# Antibody Fv mutations against bacterial ribonuclease P protein component

Target, the protein component of bacterial ribonuclease P: MSFKFPKSERLKSRKTIETLFSEGKSFKKYPLRMLYVVPENADITQVAFAVPKRKFKLAVTRNRIKRQIREAYRIQKQEVLTNNGKKFALLFLYIGSDMPNYNTLEKSVKTLLKNLQDENN

Starting Fv, with heavy (HC) and light (LC) chains each numbered sequentially: VH: QVQLVQSGAEVKKPGASVKVSCKAFGYDFLLNVLHWVRQAPGQGLEWVGWIVPLFGLTNYAQKFQGRVTMTRDTSISTAYMELSRLRSDDTAVYYCARGHNNLGYLDIWGQGTMVTVSS VL: DIQMTQSPSSVSASVGDRVTIACRASESIENRLNWYQQRPGKAPQLLIYAASNLASGVPSRFSGSGSGTDFTLTINSLQPEDFATYYCQQYKSEPKTFGGGTKLEIK

In silico complex, binder last:
Amino acid sequence: MSFKFPKSERLKSRKTIETLFSEGKSFKKYPLRMLYVVPENADITQVAFAVPKRKFKLAVTRNRIKRQIREAYRIQKQEVLTNNGKKFALLFLYIGSDMPNYNTLEKSVKTLLKNLQDENN
Amino acid sequence: QVQLVQSGAEVKKPGASVKVSCKAFGYDFLLNVLHWVRQAPGQGLEWVGWIVPLFGLTNYAQKFQGRVTMTRDTSISTAYMELSRLRSDDTAVYYCARGHNNLGYLDIWGQGTMVTVSS
Amino acid sequence: DIQMTQSPSSVSASVGDRVTIACRASESIENRLNWYQQRPGKAPQLLIYAASNLASGVPSRFSGSGSGTDFTLTINSLQPEDFATYYCQQYKSEPKTFGGGTKLEIK
Repeated sequence: MSFKFPKSERLKSRKTIETLFSEGKSFKKYPLRMLYVVPENADITQVAFAVPKRKFKLAVTRNRIKRQIREAYRIQKQEVLTNNGKKFALLFLYIGSDMPNYNTLEKSVKTLLKNLQDENN
Repeated sequence: QVQLVQSGAEVKKPGASVKVSCKAFGYDFLLNVLHWVRQAPGQGLEWVGWIVPLFGLTNYAQKFQGRVTMTRDTSISTAYMELSRLRSDDTAVYYCARGHNNLGYLDIWGQGTMVTVSS
Repeated sequence: DIQMTQSPSSVSASVGDRVTIACRASESIENRLNWYQQRPGKAPQLLIYAASNLASGVPSRFSGSGSGTDFTLTINSLQPEDFATYYCQQYKSEPKTFGGGTKLEIK
């Protein structure tokens, strides 16, 4: 079981991101919203993380929040996303107003990934 | 309380450009796709495109590629649609509408902006 | 592009009648179809999403059905306020095309 987050798991495709917003489904667990889609030609699950500029003006602050969300995903992805072999494109959006508490992010990511698994079995 | 308020009617000559604004109230502007739809007088609805305000990511119908630009100002929760090189058949009411991420429906519509292109 | 064909283009009916409006997609769109009502001089309003789900505040006399390529909007016991034009819209793929509309006139 690997807890790494390699570059291949990073969602960068403009077309896939467009599909997330045009066709994707979402779940919400404050302070996160997760959008997802099942891409046509997915070899692996890919994920992106976003923190809006409006509430967090400094790039260092946004990058710190992104790293915390990514860490919470990285340590939990193997336990939740291994059933039936489906591969996803995921986008985690930070919707909180303040700097997050890591334990809160970890719980939110867990809930969102469980919802994803339950909806797609 | 949830609403989209558009800028007022415009009269333009062929070859000019028009920029229509759409201000969002009462919901999270960044988290919802915003669509633009037009309706020529006596005609049906025609999808122009959408913008994702969070990223500024856009998708335009092929018919409008090269002439339409969709932008937003997230600080004032306002989206814009600019249509250039106007022709008489661009005369229409232009609507903005909020899209639902996973169900694709347009649940909140602006009041519409009449754009008239005449010599 | 997915083409959406509505029929009839117009219909006249009396208060109390049952009216059906058809919408056909040029290829399967699963259940990814919405219905909108547009009263004269007004912006469109959502009636039905995902083929069969009533939007909030929409009277129960409206219903939607269908999947794949063939869809129906039904109005039971037509009321005077139902005088409007009705549009279907697919949201399976870009562009998010609309049907040509069906104008409902009350006799």

All structures and mutation effects described here are computed predictions, not experimental measurements.

## HC N101->F and HC G104->Q

In the starting design, which is the first baseline, HC N101 in CDR-H3 only grazes target F21, S22, E23, G24 and L35, and HC G104 has no stable target contact. The double substitution enhances predicted affinity and is carried forward.

HC Q104 rests against target S22, while HC F101 lightly touches target F21, G24 and S26. HC L54 loses its packing with target L93. Larger side chains may fill space along the loop, but neither mutation can be credited separately.

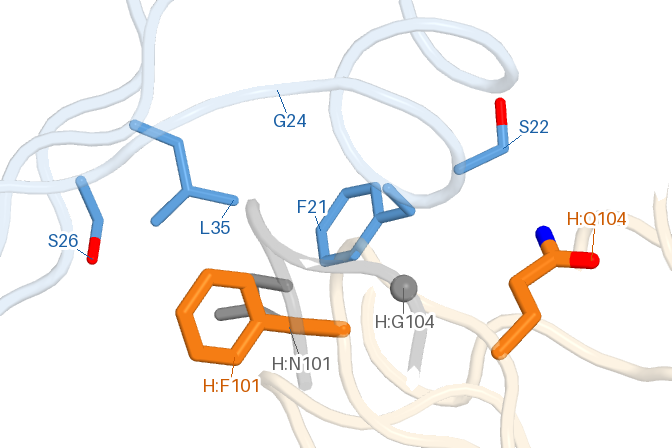
HC N101->F and HC G104->Q near target F21, S22, G24, S26 and L35, with old side chains gray, new ones orange and target residues blue. Dashes in these pictures mark polar contacts in a single prediction; the text follows the consensus of the predictions, so the two can differ.

## HC N102->Y and LC R32->W

This candidate alters HC N102, which brushes target G24, and LC R32, which brushes target E23. The binder's modelled grip is greatly loosened, and the baseline stands.

No reliable pose emerges, so there are no contacts to explain the loss. The aromatic rings may be too bulky, or the positive charge near target E23 may matter.

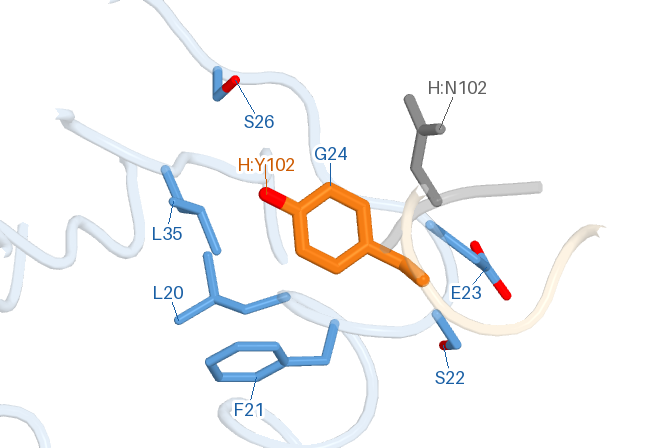
HC N102->Y, superimposed on the baseline pose, near target L20 to G24, S26 and L35.

## HC L57->K

HC L57 in CDR-H2 lies against R14 and E18 on a target helix. Per the model, binding after HC L57->K moves sharply downward relative to the baseline, so leucine stays.

The candidate cannot be placed on the target with confidence. Lysine plausibly gives up branched, nonpolar packing and brings a like charge close to target R14.

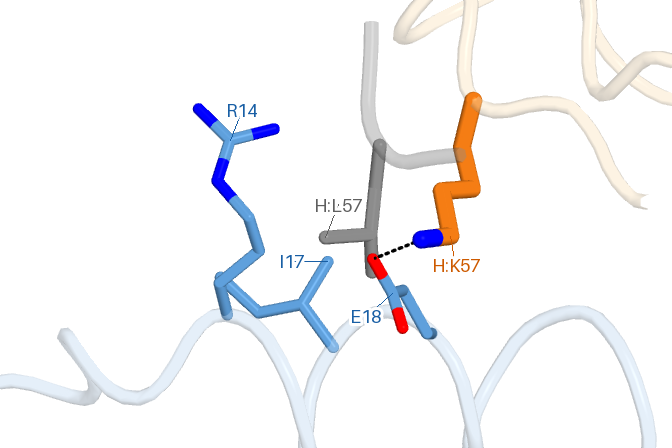
HC L57->K beside target R14, I17 and E18.

## HC V33->P

HC V33 in CDR-H1 sits against target F21. Were the binder to take on HC V33->P, the expected result would be essentially no change in binding. Valine is retained.

Proline touches target F21 only lightly, which suggests that close packing from this position contributes little.

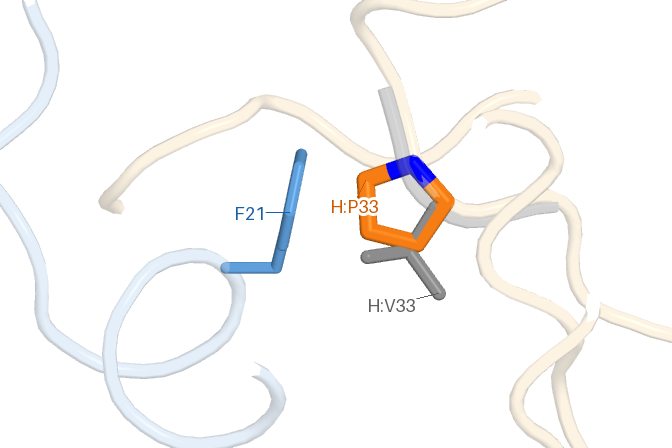
HC V33->P beside target F21.

## HC L30->W and HC F55->L

HC L30 contacts target P52, and HC F55 nestles among target I17, F21 and L91. The two mutations vs. the baseline: about equivalent in predicted binding. The pair is not adopted.

HC W30 reaches target R54 as well as P52, whereas HC L55 keeps only target F21. A gain may offset a loss, or both mutations may matter little.

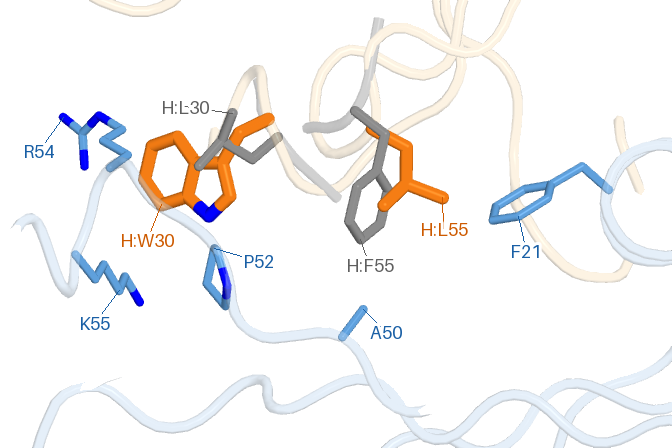
HC L30->W and HC F55->L near target F21, A50, P52, R54 and K55, with the old binder superimposed on the new pose.

## HC N102->G

HC N102 makes only glancing contact with target G24. The HC N102->G substitution greatly enhances predicted affinity, and this candidate becomes the baseline.

HC G102 forms a backbone-to-backbone hydrogen bond with target F21. HC F101 settles against target G24 and K25, and HC L54 regains target L93. Glycine is flexible and has no side chain, which probably lets CDR-H3 approach the end of the target helix closely enough for the main chains to pair.

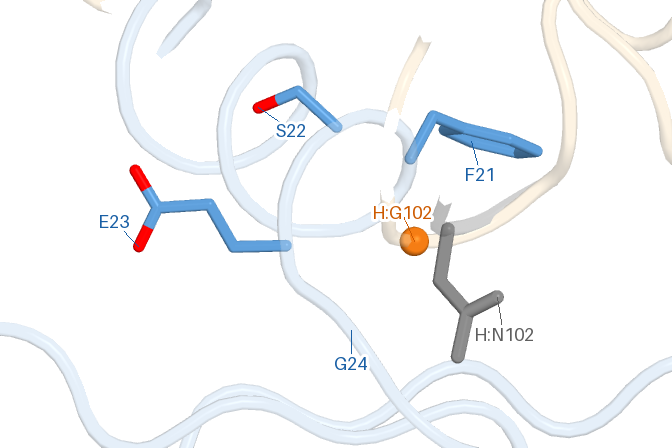
HC N102->G beside target F21, S22, E23 and G24.

## HC L31->I and HC L103->R

The binder is altered at HC L31, which lies against target R33, L35 and L93, and at HC L103, which skims target S22. Its predicted grip is thereby tightened, and both mutations are kept.

HC I31 contacts target F21 and R33, HC R103 still only skims target S22, and HC D28 gains a salt bridge to target R33. Isoleucine's different branching may help that charge pair form, although neither mutation is tested alone.

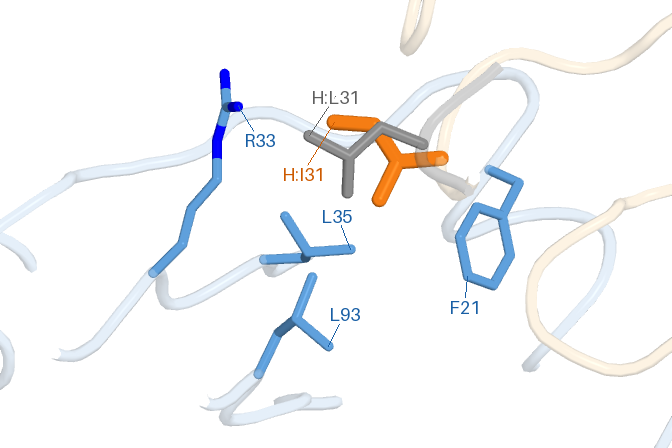
HC L31->I among target F21, R33, L35 and L93.

## HC V52->I and HC F55->L

HC V52 leans on target F21, and HC F55 on target I17, F21 and L91. Per the model, binding after these mutations moves upward, and both enter the baseline.

Both new side chains meet target F21. HC L54 picks up target L91, while HC I31 loses its packing with target F21. HC F55->L gives no net gain alongside HC L30->W, so isoleucine's extra carbon, or the way this pair fits together, may be responsible.

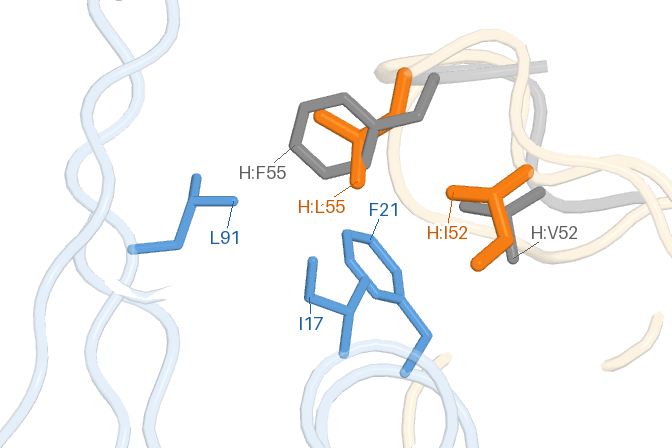
HC V52->I and HC F55->L near target I17, F21 and L91.

## HC F101->E

HC F101 now fits against target F21, G24, K25 and L35. Were the binder to take on HC F101->E, the predicted result would be a large loss of binding. Phenylalanine stays.

Glutamate merely grazes target G24, and HC L54 loses target L91. New packing by HC I31, V33 and I52, against target R33, F21 and E18 respectively, does not compensate. A carboxylate probably suits this largely nonpolar patch poorly, even with target K25 nearby.

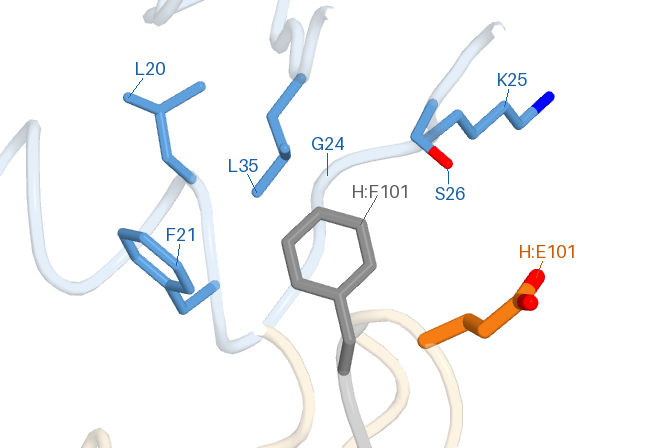
HC F101->E near target L20, F21, G24, K25, S26 and L35.

## HC L34->T

HC L34 has no persistent contact with the target. HC L34->T vs. the baseline: roughly equivalent in computed binding. The mutation is not kept.

Threonine does not engage the target either, which likely explains the indifference.

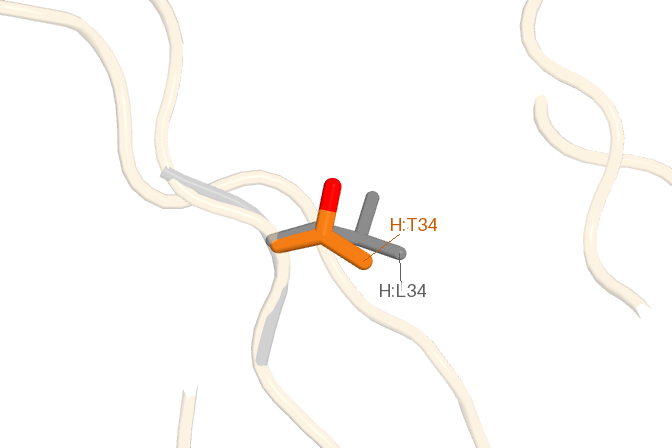
HC L34->T, with no target residue close enough to show.

## HC I52->V and HC F101->Y

HC I52 contacts target F21, and HC F101 covers target F21, G24, K25 and L35. The double substitution reduces predicted affinity, leaving the baseline in place.

Both positions keep those contacts, and HC Y101 adds hydrogen bonds to the backbone of target L20 and K25. HC I31 and V33 gain packing with target R33 and F21, but HC R103 loses a main-chain hydrogen bond that it makes with target S22 in the baseline. The hydroxyl may shift CDR-H3, or valine may fill its space less well. Either way, new hydrogen bonds do not guarantee a gain.

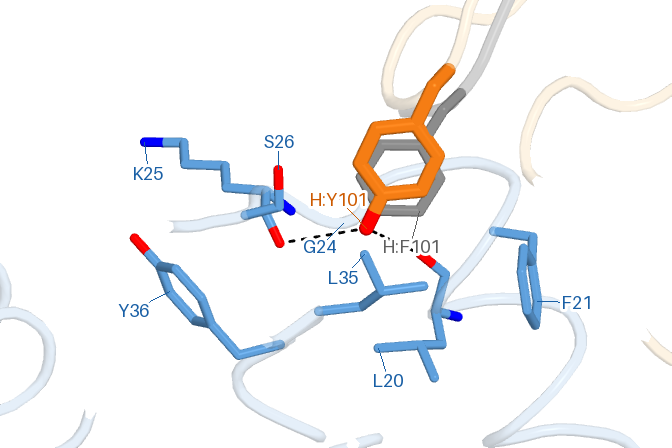
HC F101->Y near target L20, F21, G24, K25, S26, L35 and Y36.

## HC V33->P and HC L34->T

This candidate alters HC V33, now only brushing target F21, and HC L34, which lacks a stable target contact. The modelled grip stays about as it was, and neither mutation is adopted.

Proline and threonine repeat that contact pattern. HC N59 gains a hydrogen bond to target E18, apparently with little net benefit.

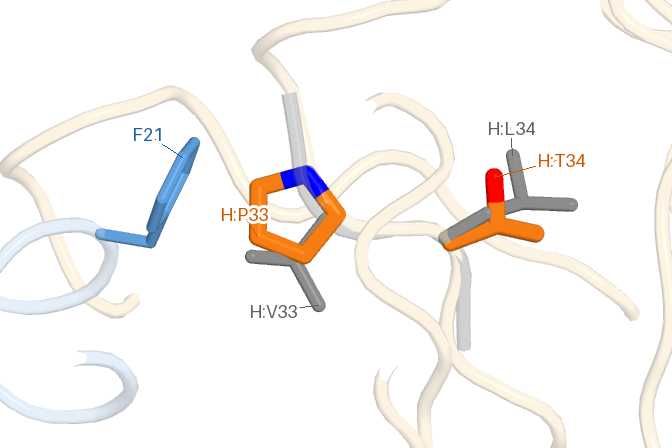
HC V33->P and HC L34->T, shown with target F21.

## HC V33->P and HC T58->P

HC V33 lightly touches target F21, and the backbone of HC T58 hydrogen-bonds to target R14. Per the model, binding after both mutations moves neither clearly up nor down, so the baseline holds.

HC P33 sits more firmly against target F21, and HC P58 preserves the bond to target R14. That bond uses the binder's main chain, which probably explains why it survives.

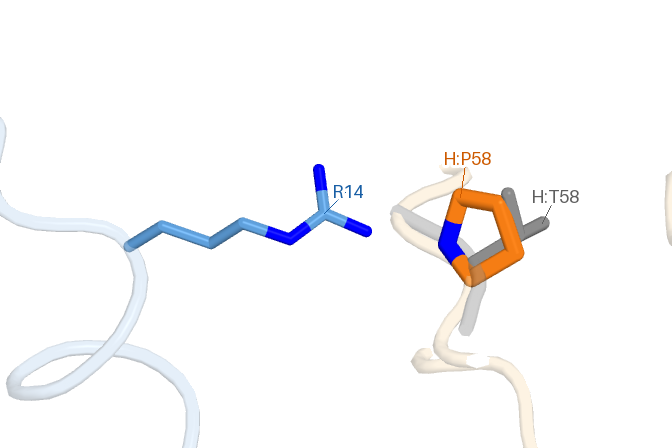
HC T58->P beside target R14.

## HC V33->P on the updated baseline

HC V33 still makes marginal contact with target F21. Were this baseline to take on HC V33->P alone, the expected result would be no appreciable change in binding. Valine remains.

Proline's contact is just as marginal, suggesting that either small nonpolar residue serves.

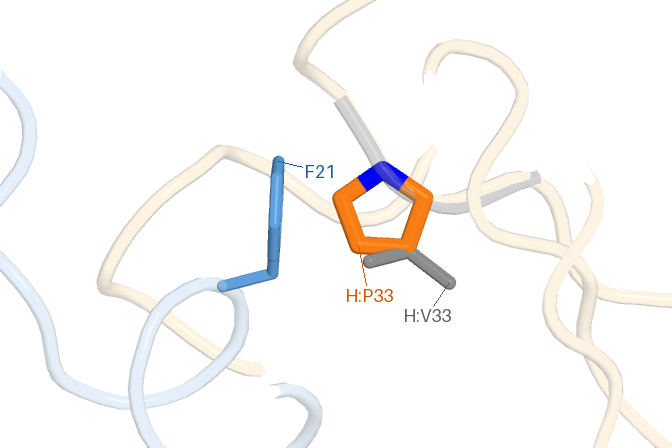
HC V33->P next to target F21.

## Final design and what the target favors

The best design carries HC L31->I, V52->I, F55->L, N101->F, N102->G, L103->R and G104->Q, with the LC unchanged. It is predicted to bind far better than the start, and its interface is modelled with confidence.

Final sequence: VH: QVQLVQSGAEVKKPGASVKVSCKAFGYDFLINVLHWVRQAPGQGLEWVGWIIPLLGLTNYAQKFQGRVTMTRDTSISTAYMELSRLRSDDTAVYYCARGHFGRQYLDIWGQGTMVTVSS VL: DIQMTQSPSSVSASVGDRVTIACRASESIENRLNWYQQRPGKAPQLLIYAASNLASGVPSRFSGSGSGTDFTLTINSLQPEDFATYYCQQYKSEPKTFGGGTKLEIK

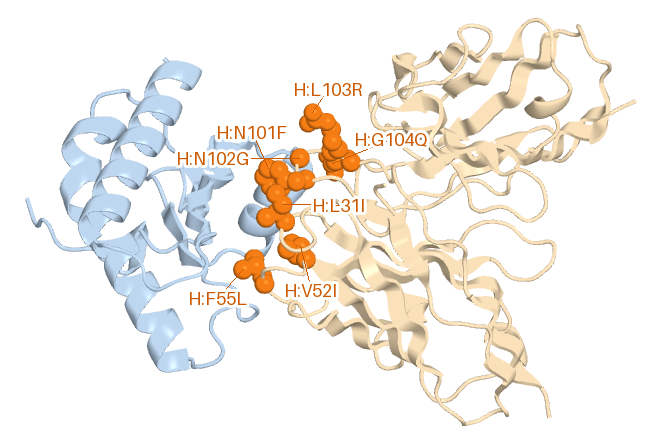
The final complex, with the target pale blue, the binder pale orange and side chains that differ from the start as orange spheres.

The predictions favor surrounding target F21 with nonpolar side chains. HC I52, L54 and L55 supply aliphatic packing, with HC L54 extending to target A50, L91 and L93, while the ring of HC F101 also covers target G24, K25 and L35. They also favor glycine at HC 102, the only gain traced to a single mutation. The backbones of HC G102 and R103 bond to those of target F21 and S22, and HC Q104 rests against that serine.

Around this core, the favored design keeps HC L57 against target R14, HC W50 against target E18 and HC L30 against target P52. Salt bridges join HC D28 to target R33 and LC R32 to target E23.

The predictions argue strongly against lysine at HC 57 and glutamate at HC 101, both charged replacements for packing residues. They also disfavor HC N102->Y with LC R32->W, and HC I52->V with HC F101->Y, each judged only as a pair. Proline at HC 33 or 58 and threonine at HC 34 appear tolerated but bring no predicted gain.